Student: What are the two sequences?

Tutor: The target is an Activator of HSP90 ATPase from Psychromonas sp. Urea-02u-13, possibly just one domain: MVSEVSQRISANRQLTSKERFLQKLSIKQSIVINAPAHAIYQALTRSEQIPLYFPIKLVISKWRVGESVEYKGEINGLPFTDYGVIEKLVPNVCYQYRYWSDNHGTQQCAESYVTICYQLQVVNHQVTRLLMTQDNLVSEEMLTVMDEIVWPQLLTALKNHVQANYLKSQITVAL

Student: And the starting design, a 70-residue minibinder, is: MKKFEFGFEDATFLQNIDEYIEKVEKEIEEVEKNLGSEKAKKELKRLKKLKKALKAYKEAWKELIEAKKK

In silico complex, binder last:
Amino acid sequence: MVSEVSQRISANRQLTSKERFLQKLSIKQSIVINAPAHAIYQALTRSEQIPLYFPIKLVISKWRVGESVEYKGEINGLPFTDYGVIEKLVPNVCYQYRYWSDNHGTQQCAESYVTICYQLQVVNHQVTRLLMTQDNLVSEEMLTVMDEIVWPQLLTALKNHVQANYLKSQITVAL
Amino acid sequence: MKKFEFGFEDATFLQNIDEYIEKVEKEIEEVEKNLGSEKAKKELKRLKKLKKALKAYKEAWKELIEAKKK
């Protein structure tokens, strides 16, 4: 009885070999943005800005560490929600959250959450390097698509938005 | 050289996935016309991997849609 229970517990904790390897897949990308870090941080952490550059219709958050952040949108008319928890909010330096999406084809549990981290490295007072990491991808195919197609376009859209928005704010101040 | 583009208003990778597959297939054809360098061979390998990933992603989405109908 005891040895059988120990064997069942050990077997229950065994993920499939593919699932175990996929939990370690990650993406790391950077982009240089011609704007100060505070402009980028605001674009990443203000609910009203995110839909202007990401394919997200609504962001719901109190923007506090440990509290929720929800990203809501549609794919071909089918609504989705990314259910997130904010892990880090370091002004002008770092925004990190973990999330699960009903669009990932996984069950919502601790092992299915994906971590996104944005880190800002000041190059000078008008230029910042953004480093993005995404961990715990579910498959090599998803990693390839996210790394080769999705993130380059998302980061370019973020860059274009931030640079345009910052330029507009500088014109207003000068007037 | 432009990358694949996701439109903000149309907002989904999966809405355009067949277009992305077609673009990658065309790029494969172009690279295959000029195989003669290690750079070209490396690019072909990358594009074939990307094509496989796009098709797998499309199939995973179809399975998700079918599961949601239940």

Where is the site?

Tutor: It includes the target's helical stretch from Glu141 to Leu154, strand residues such as Ile75, Asp82 and Ser101, and loops around Pro55, His104 and Ser139. All structures and binding changes here come from computation, not experiment.

Student: The first round is Lys49Leu, in the binder's second helix. What does the lysine touch?

Tutor: We can't say, since the starting design has no reliable placement. The mutation is predicted to be harmless but no help. The placement stays uncertain, and we keep lysine.

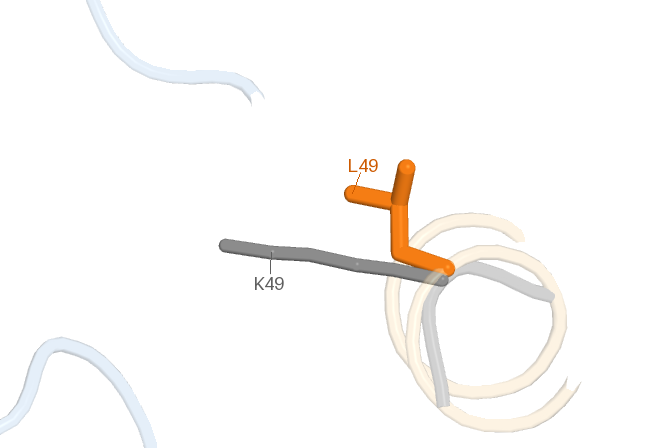
Lys49Leu, with no target residue near enough to draw; close-ups show old side chains in gray, new ones in orange and target residues in blue. The close-ups each come from a single predicted structure, whose polar contacts are dashed; the text follows the consensus of the predictions, so the two can differ.

Student: What about Glu5Asn, in the binder's opening loop?

Tutor: Glu5's contacts are equally unknown. The mutant is more likely to bind, by the model, and becomes the working design, our baseline for comparison. Asn5 rests against the target's His104, Val138 and Met142 and hydrogen-bonds to Asn136's backbone. Shedding a negative charge may help it settle there.

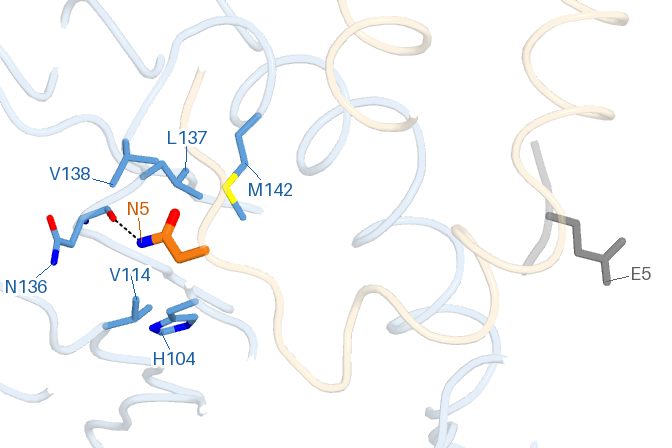
Glu5Asn amid the target's His104, Asn136, Val138 and Met142.

Student: Leu64, in the second helix, touches the target's Asn103. How does Leu64Pro fare?

Tutor: It is level by the score, so leucine stays. Proline makes no lasting contact, while the binder's Thr12 picks up the target's Pro55. Proline usually disrupts helices, so this end probably contributes little.

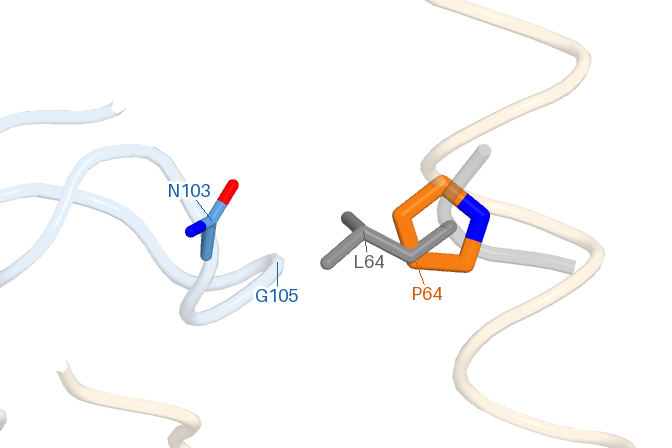
Leu64Pro near the target's Asn103 and Gly105.

Student: What happens with Glu9Leu, in the first helix?

Tutor: Glu9 hydrogen-bonds to the target's Tyr99 and touches Met146, Trp151 and Leu154, with the like-charged Asp82 nearby. The mutation is predicted to boost binding greatly, and we carry it forward. Leucine keeps Trp151 and Leu154, and the binder's Phe8 now meets Asp82. Removing an acid from greasy surroundings, near another acid, probably outweighs the lost hydrogen bond.

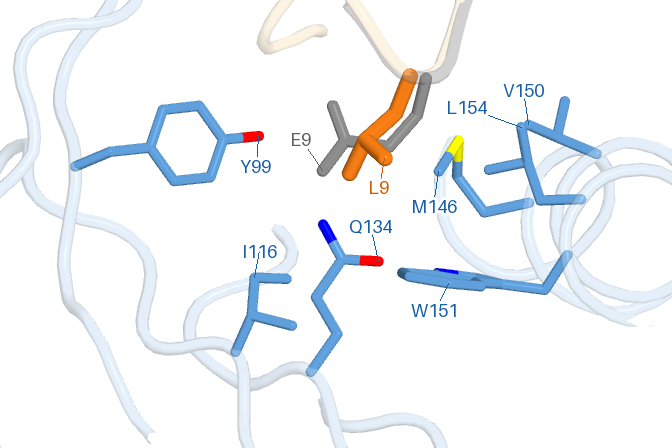
Glu9Leu among the target's Tyr99, Met146, Trp151 and Leu154.

Student: And Tyr57Trp, where the second helix leans on the target's Val145?

Tutor: The model finds it neither more nor less likely to bind, so tyrosine remains. Tryptophan keeps Val145 and also reaches the target's Val150. Either ring apparently covers this hydrophobic surface adequately.

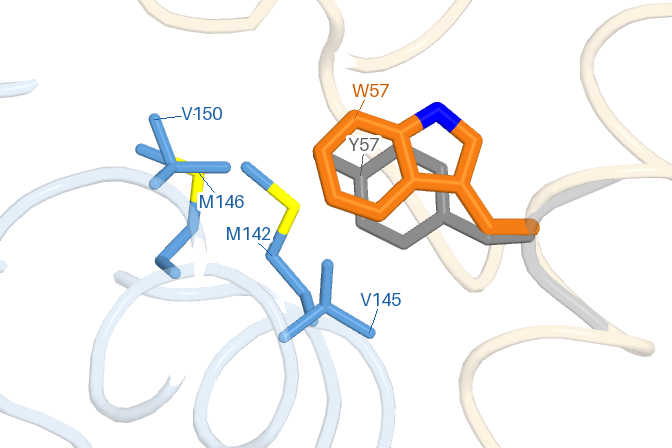
Tyr57Trp beside the target's Val145 and Val150.

Student: What does Phe4Asn do in the opening loop?

Tutor: Phe4 lies against the target's Glu141 and Met142. Replacing it is predicted to be very harmful, so it stays. Asparagine only grazes the target's His104 and Met142, and the binder's Lys3 loses its backbone hydrogen bond to Ser139. The ring probably anchors the loop.

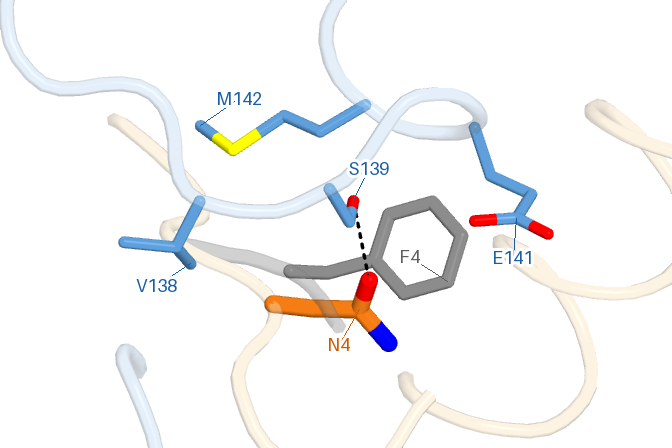
Phe4Asn near the target's Ser139, Glu141 and Met142.

Student: How about Phe6Met, in the same loop?

Tutor: Phe6 touches the target's Asn103, and its backbone hydrogen-bonds to Ser101. Methionine is inferior by the score and is dropped. Both contacts give way to a backbone bond with the target's His104. A flexible chain may position the loop less well than a ring.

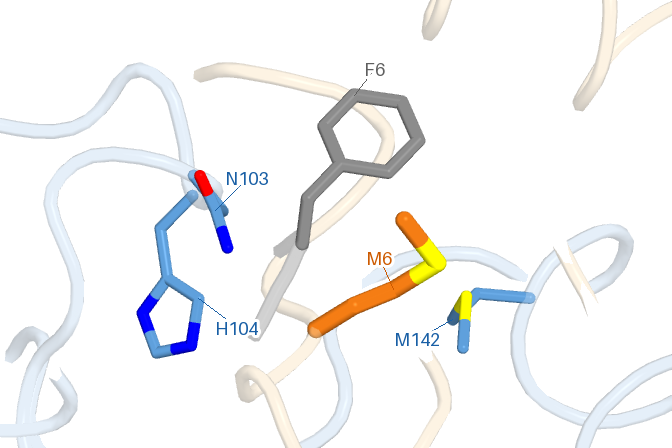
Phe6Met beside the target's Asn103, His104 and Met142.

Student: And Phe6Arg, replacing that same ring against Asn103?

Tutor: It is far less likely to bind, by the model, so we retain phenylalanine. Arginine lies on the target's Met142, and the backbone bonds to Ser101 and, from the binder's Lys3, to Ser139 both disappear. The long, charged chain seems to dislodge the loop.

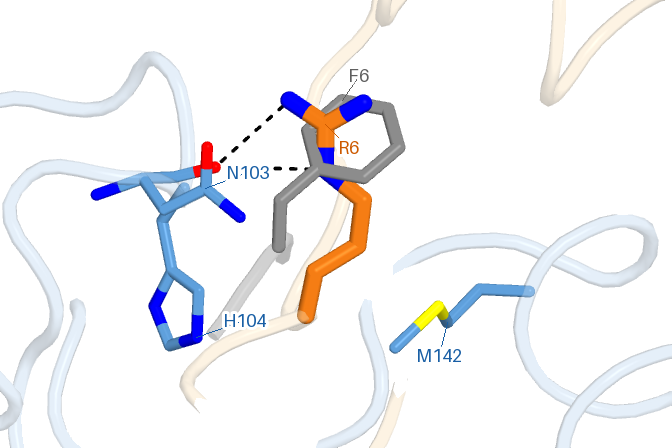
Phe6Arg with the target's Asn103, His104 and Met142.

Student: What about Arg46Gly, in the second helix?

Tutor: Arg46 rests on the target's Glu148 and forms a salt bridge with it. The mutation is predicted to diminish binding sharply and is discarded. Glycine holds no contact, and the binder's Leu50 leaves the target's Thr144. Losing the charge pair probably hurts, and glycine may also loosen the helix.

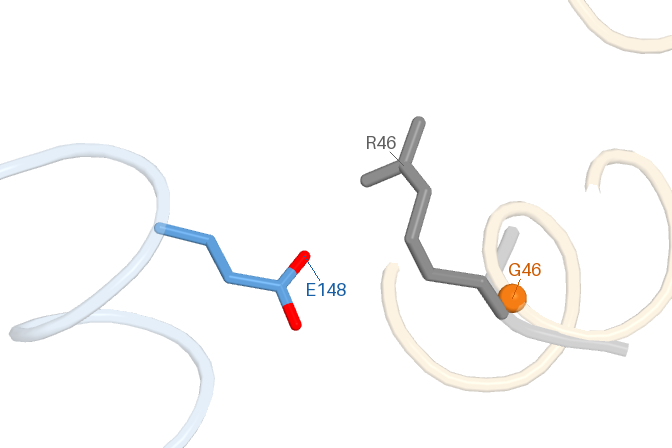
Arg46Gly opposite the target's Glu148.

Student: Leu64Tyr returns to the leucine touching the target's Asn103. What follows?

Tutor: Predicted binding is about unchanged, and so is the working design. Tyrosine keeps that contact. The binder's Gln15 gains a hydrogen bond to the target's Asn76 backbone, while its Lys68 loses one to Asn103. With proline also tolerated, position 64 looks permissive.

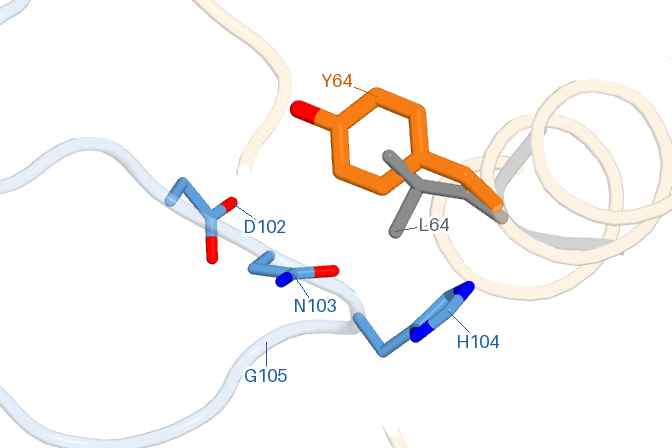
Leu64Tyr alongside the target's Asp102, Asn103 and His104.

Student: How does Asn5Tyr compare?

Tutor: Asn5 lies against the target's His104, Val138 and Met142. The swap is predicted to be harmless, without benefit, so asparagine stays. Tyrosine keeps those partners and adds the target's Val114, suggesting there is room here but little reward for filling it.

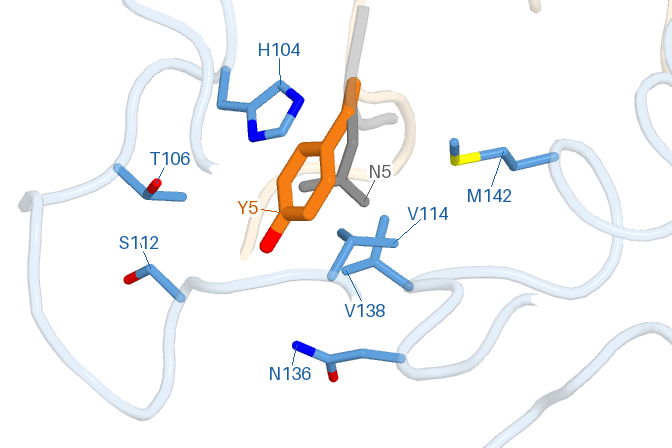
Asn5Tyr among the target's His104, Val114, Val138 and Met142.

Student: And Gly7Lys, where the loop meets the first helix?

Tutor: Gly7 just brushes the target's Phe80, Asp82 and Ser101. Lysine is far inferior by the score, so glycine remains. It forms a salt bridge with the target's Asp82, hydrogen-bonds to Tyr97 and touches Tyr99, yet the loop's backbone bonds to Ser101 and Ser139 vanish. Making room for a side chain probably costs more than those contacts repay.

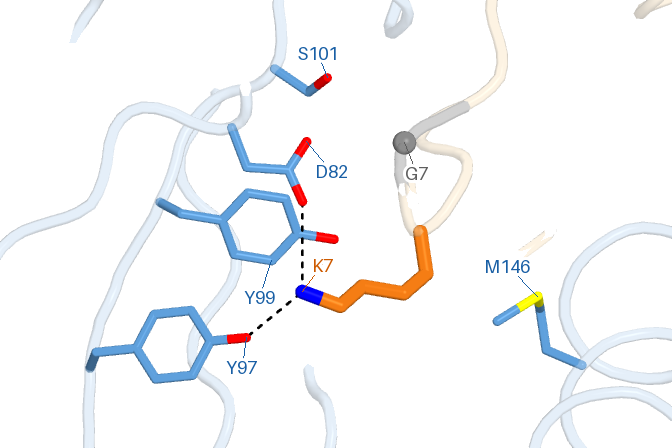
Gly7Lys near the target's Asp82, Tyr97, Tyr99 and Ser101.

Student: What about Arg46Ser, at the salt bridge to the target's Glu148?

Tutor: By the model, it is less likely to bind, and we keep arginine. Serine makes no persistent contact. Both replacements lose Glu148, which suggests the charge pair matters; glycine's larger penalty may reflect its extra flexibility.

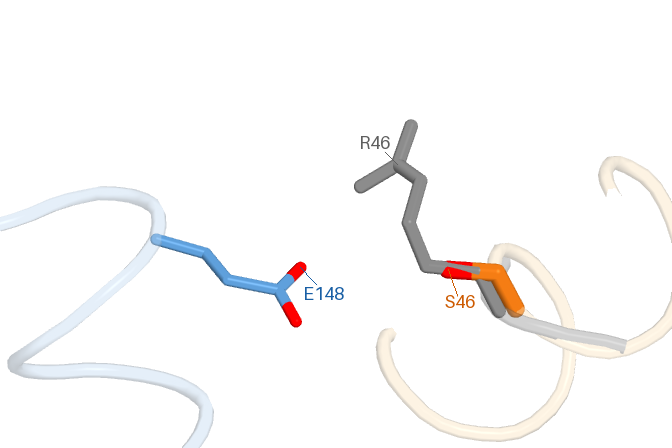
Arg46Ser facing the target's Glu148.

Student: And Phe4Asp, replacing the ring on the target's Glu141 and Met142?

Tutor: Predicted binding diminishes greatly, so Phe4 remains. Aspartate merely skims the surface, the binder's Lys3 loses the target's Ser139, and its Asn5 slips off His104 and Val138. Neutral asparagine also fares badly, so the missing ring is a likelier cause than charge alone.

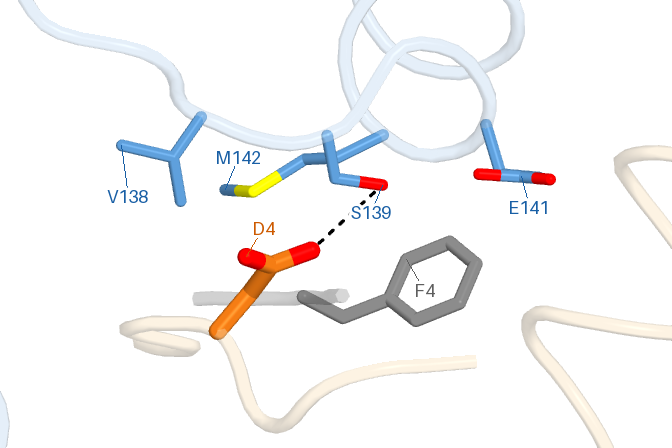
Phe4Asp near the target's Val138, Ser139, Glu141 and Met142.

Student: What does Phe13Leu do in the first helix?

Tutor: Phe13 sits on the target's Val145, Ile149 and Val150. The mutation is predicted to be helpful and joins the working design. Leucine keeps both valines, while the binder's Leu9 gains Met146, Leu50 moves from Thr144 to Val145, and Gln15 hydrogen-bonds to Asn76's backbone. A smaller hydrophobic group may let both helices seat better.

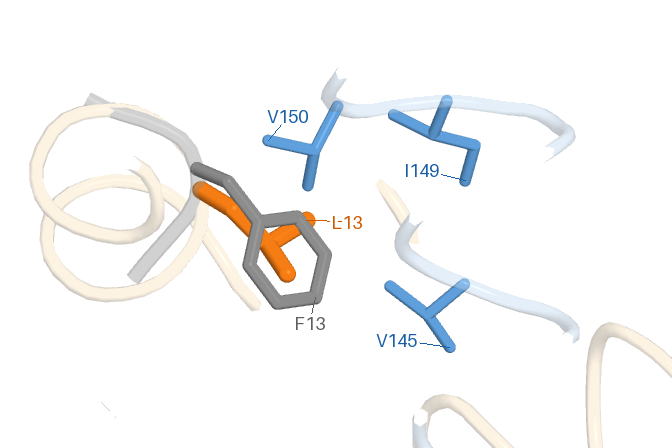
Phe13Leu against the target's Val145, Ile149 and Val150.

Student: And Leu13Tyr, changing that leucine on the two valines?

Tutor: The design becomes much less likely to bind, by the model, so leucine stays. Tyrosine lies instead on the target's Pro55, Gln153 and Leu154, and the binder's Leu9 loses Met146 and Trp151. A bulky ring with a hydroxyl probably fits the valine patch poorly and shifts the helix.

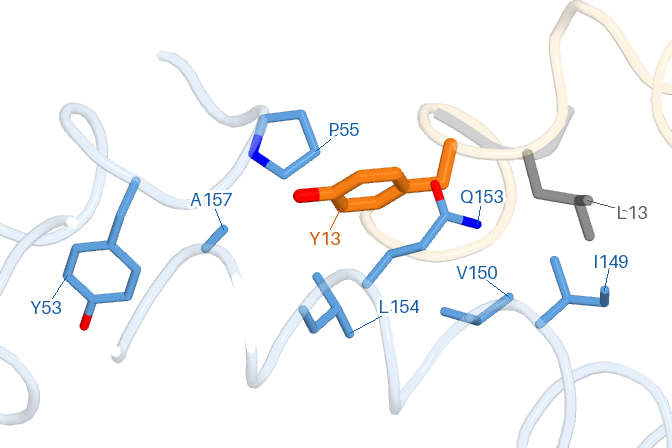
Leu13Tyr with the target's Pro55, Val150, Gln153 and Leu154.

Student: How does Asn5Thr fare?

Tutor: Asn5 now touches the target's His104, Val138 and Met142, with hydrogen bonds to His104 and Asn136. Threonine ties with it by the score and isn't adopted. It keeps the packing without those bonds, so they seem dispensable.

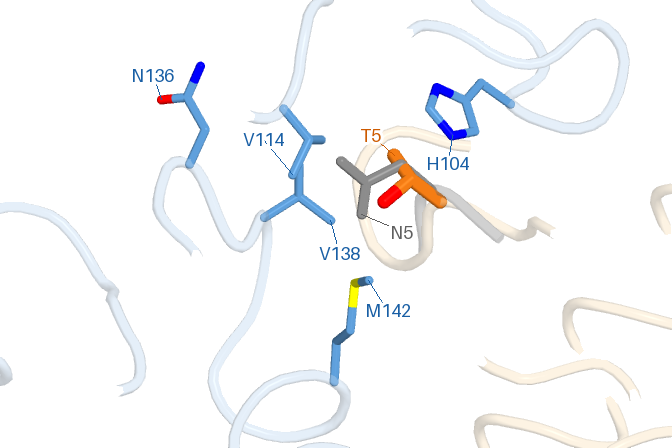
Asn5Thr amid the target's His104, Asn136, Val138 and Met142.

Student: What about Phe6Val?

Tutor: Phe6's backbone currently hydrogen-bonds to the target's Ser101 and His104. Valine is predicted to be severely harmful, so phenylalanine stays. Both bonds go, valine touches Met142, and neighbouring binder residues lose the target's Ser139, Glu141 and Asn136. Every replacement here loses Ser101, suggesting the ring holds the backbone in place.

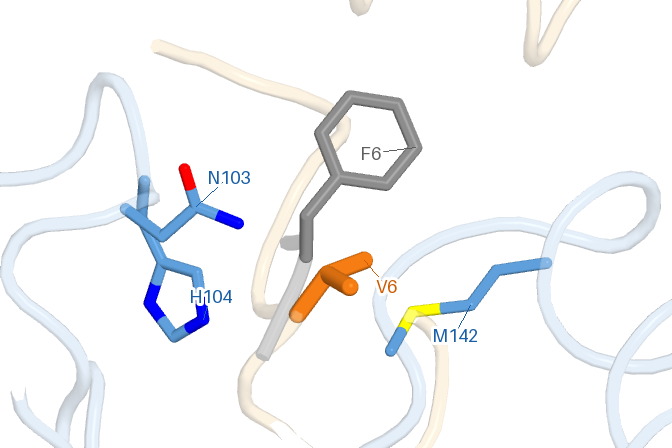
Phe6Val near the target's Asn103, His104 and Met142.

Student: Which design is best overall?

Tutor: The one carrying Glu5Asn, Glu9Leu and Phe13Leu. It is far superior to the start by the score, with a confidently predicted interface: MKKFNFGFLDATLLQNIDEYIEKVEKEIEEVEKNLGSEKAKKELKRLKKLKKALKAYKEAWKELIEAKKK

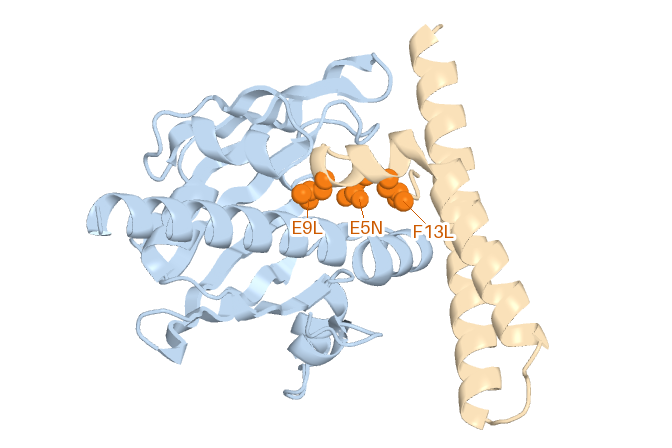
The final complex, with the target pale blue, the binder pale orange and the mutated side chains as orange spheres.

Student: So what does this target want from a binder?

Tutor: The predictions favor a well-seated opening loop, with phenylalanine at binder positions 4 and 6 and glycine at 7, preserving backbone bonds to the target's Ser101 and Ser139. They favor leucine at 9, against the target's Trp151 and Leu154, leucine at 13, against Val145 and Val150, and arginine at 46, paired with Glu148. The binder's Phe8 and Trp61 also sit in the modelled interface but are untested.

Position 5 accepts varied uncharged residues, 57 takes tyrosine or tryptophan, and 64 is tolerant. The predictions argue against glutamate at 5 or 9, small polar residues at 4, rings at 13, and giving up Phe6, Gly7 or Arg46. New contacts seem a poor bargain when they displace the loop.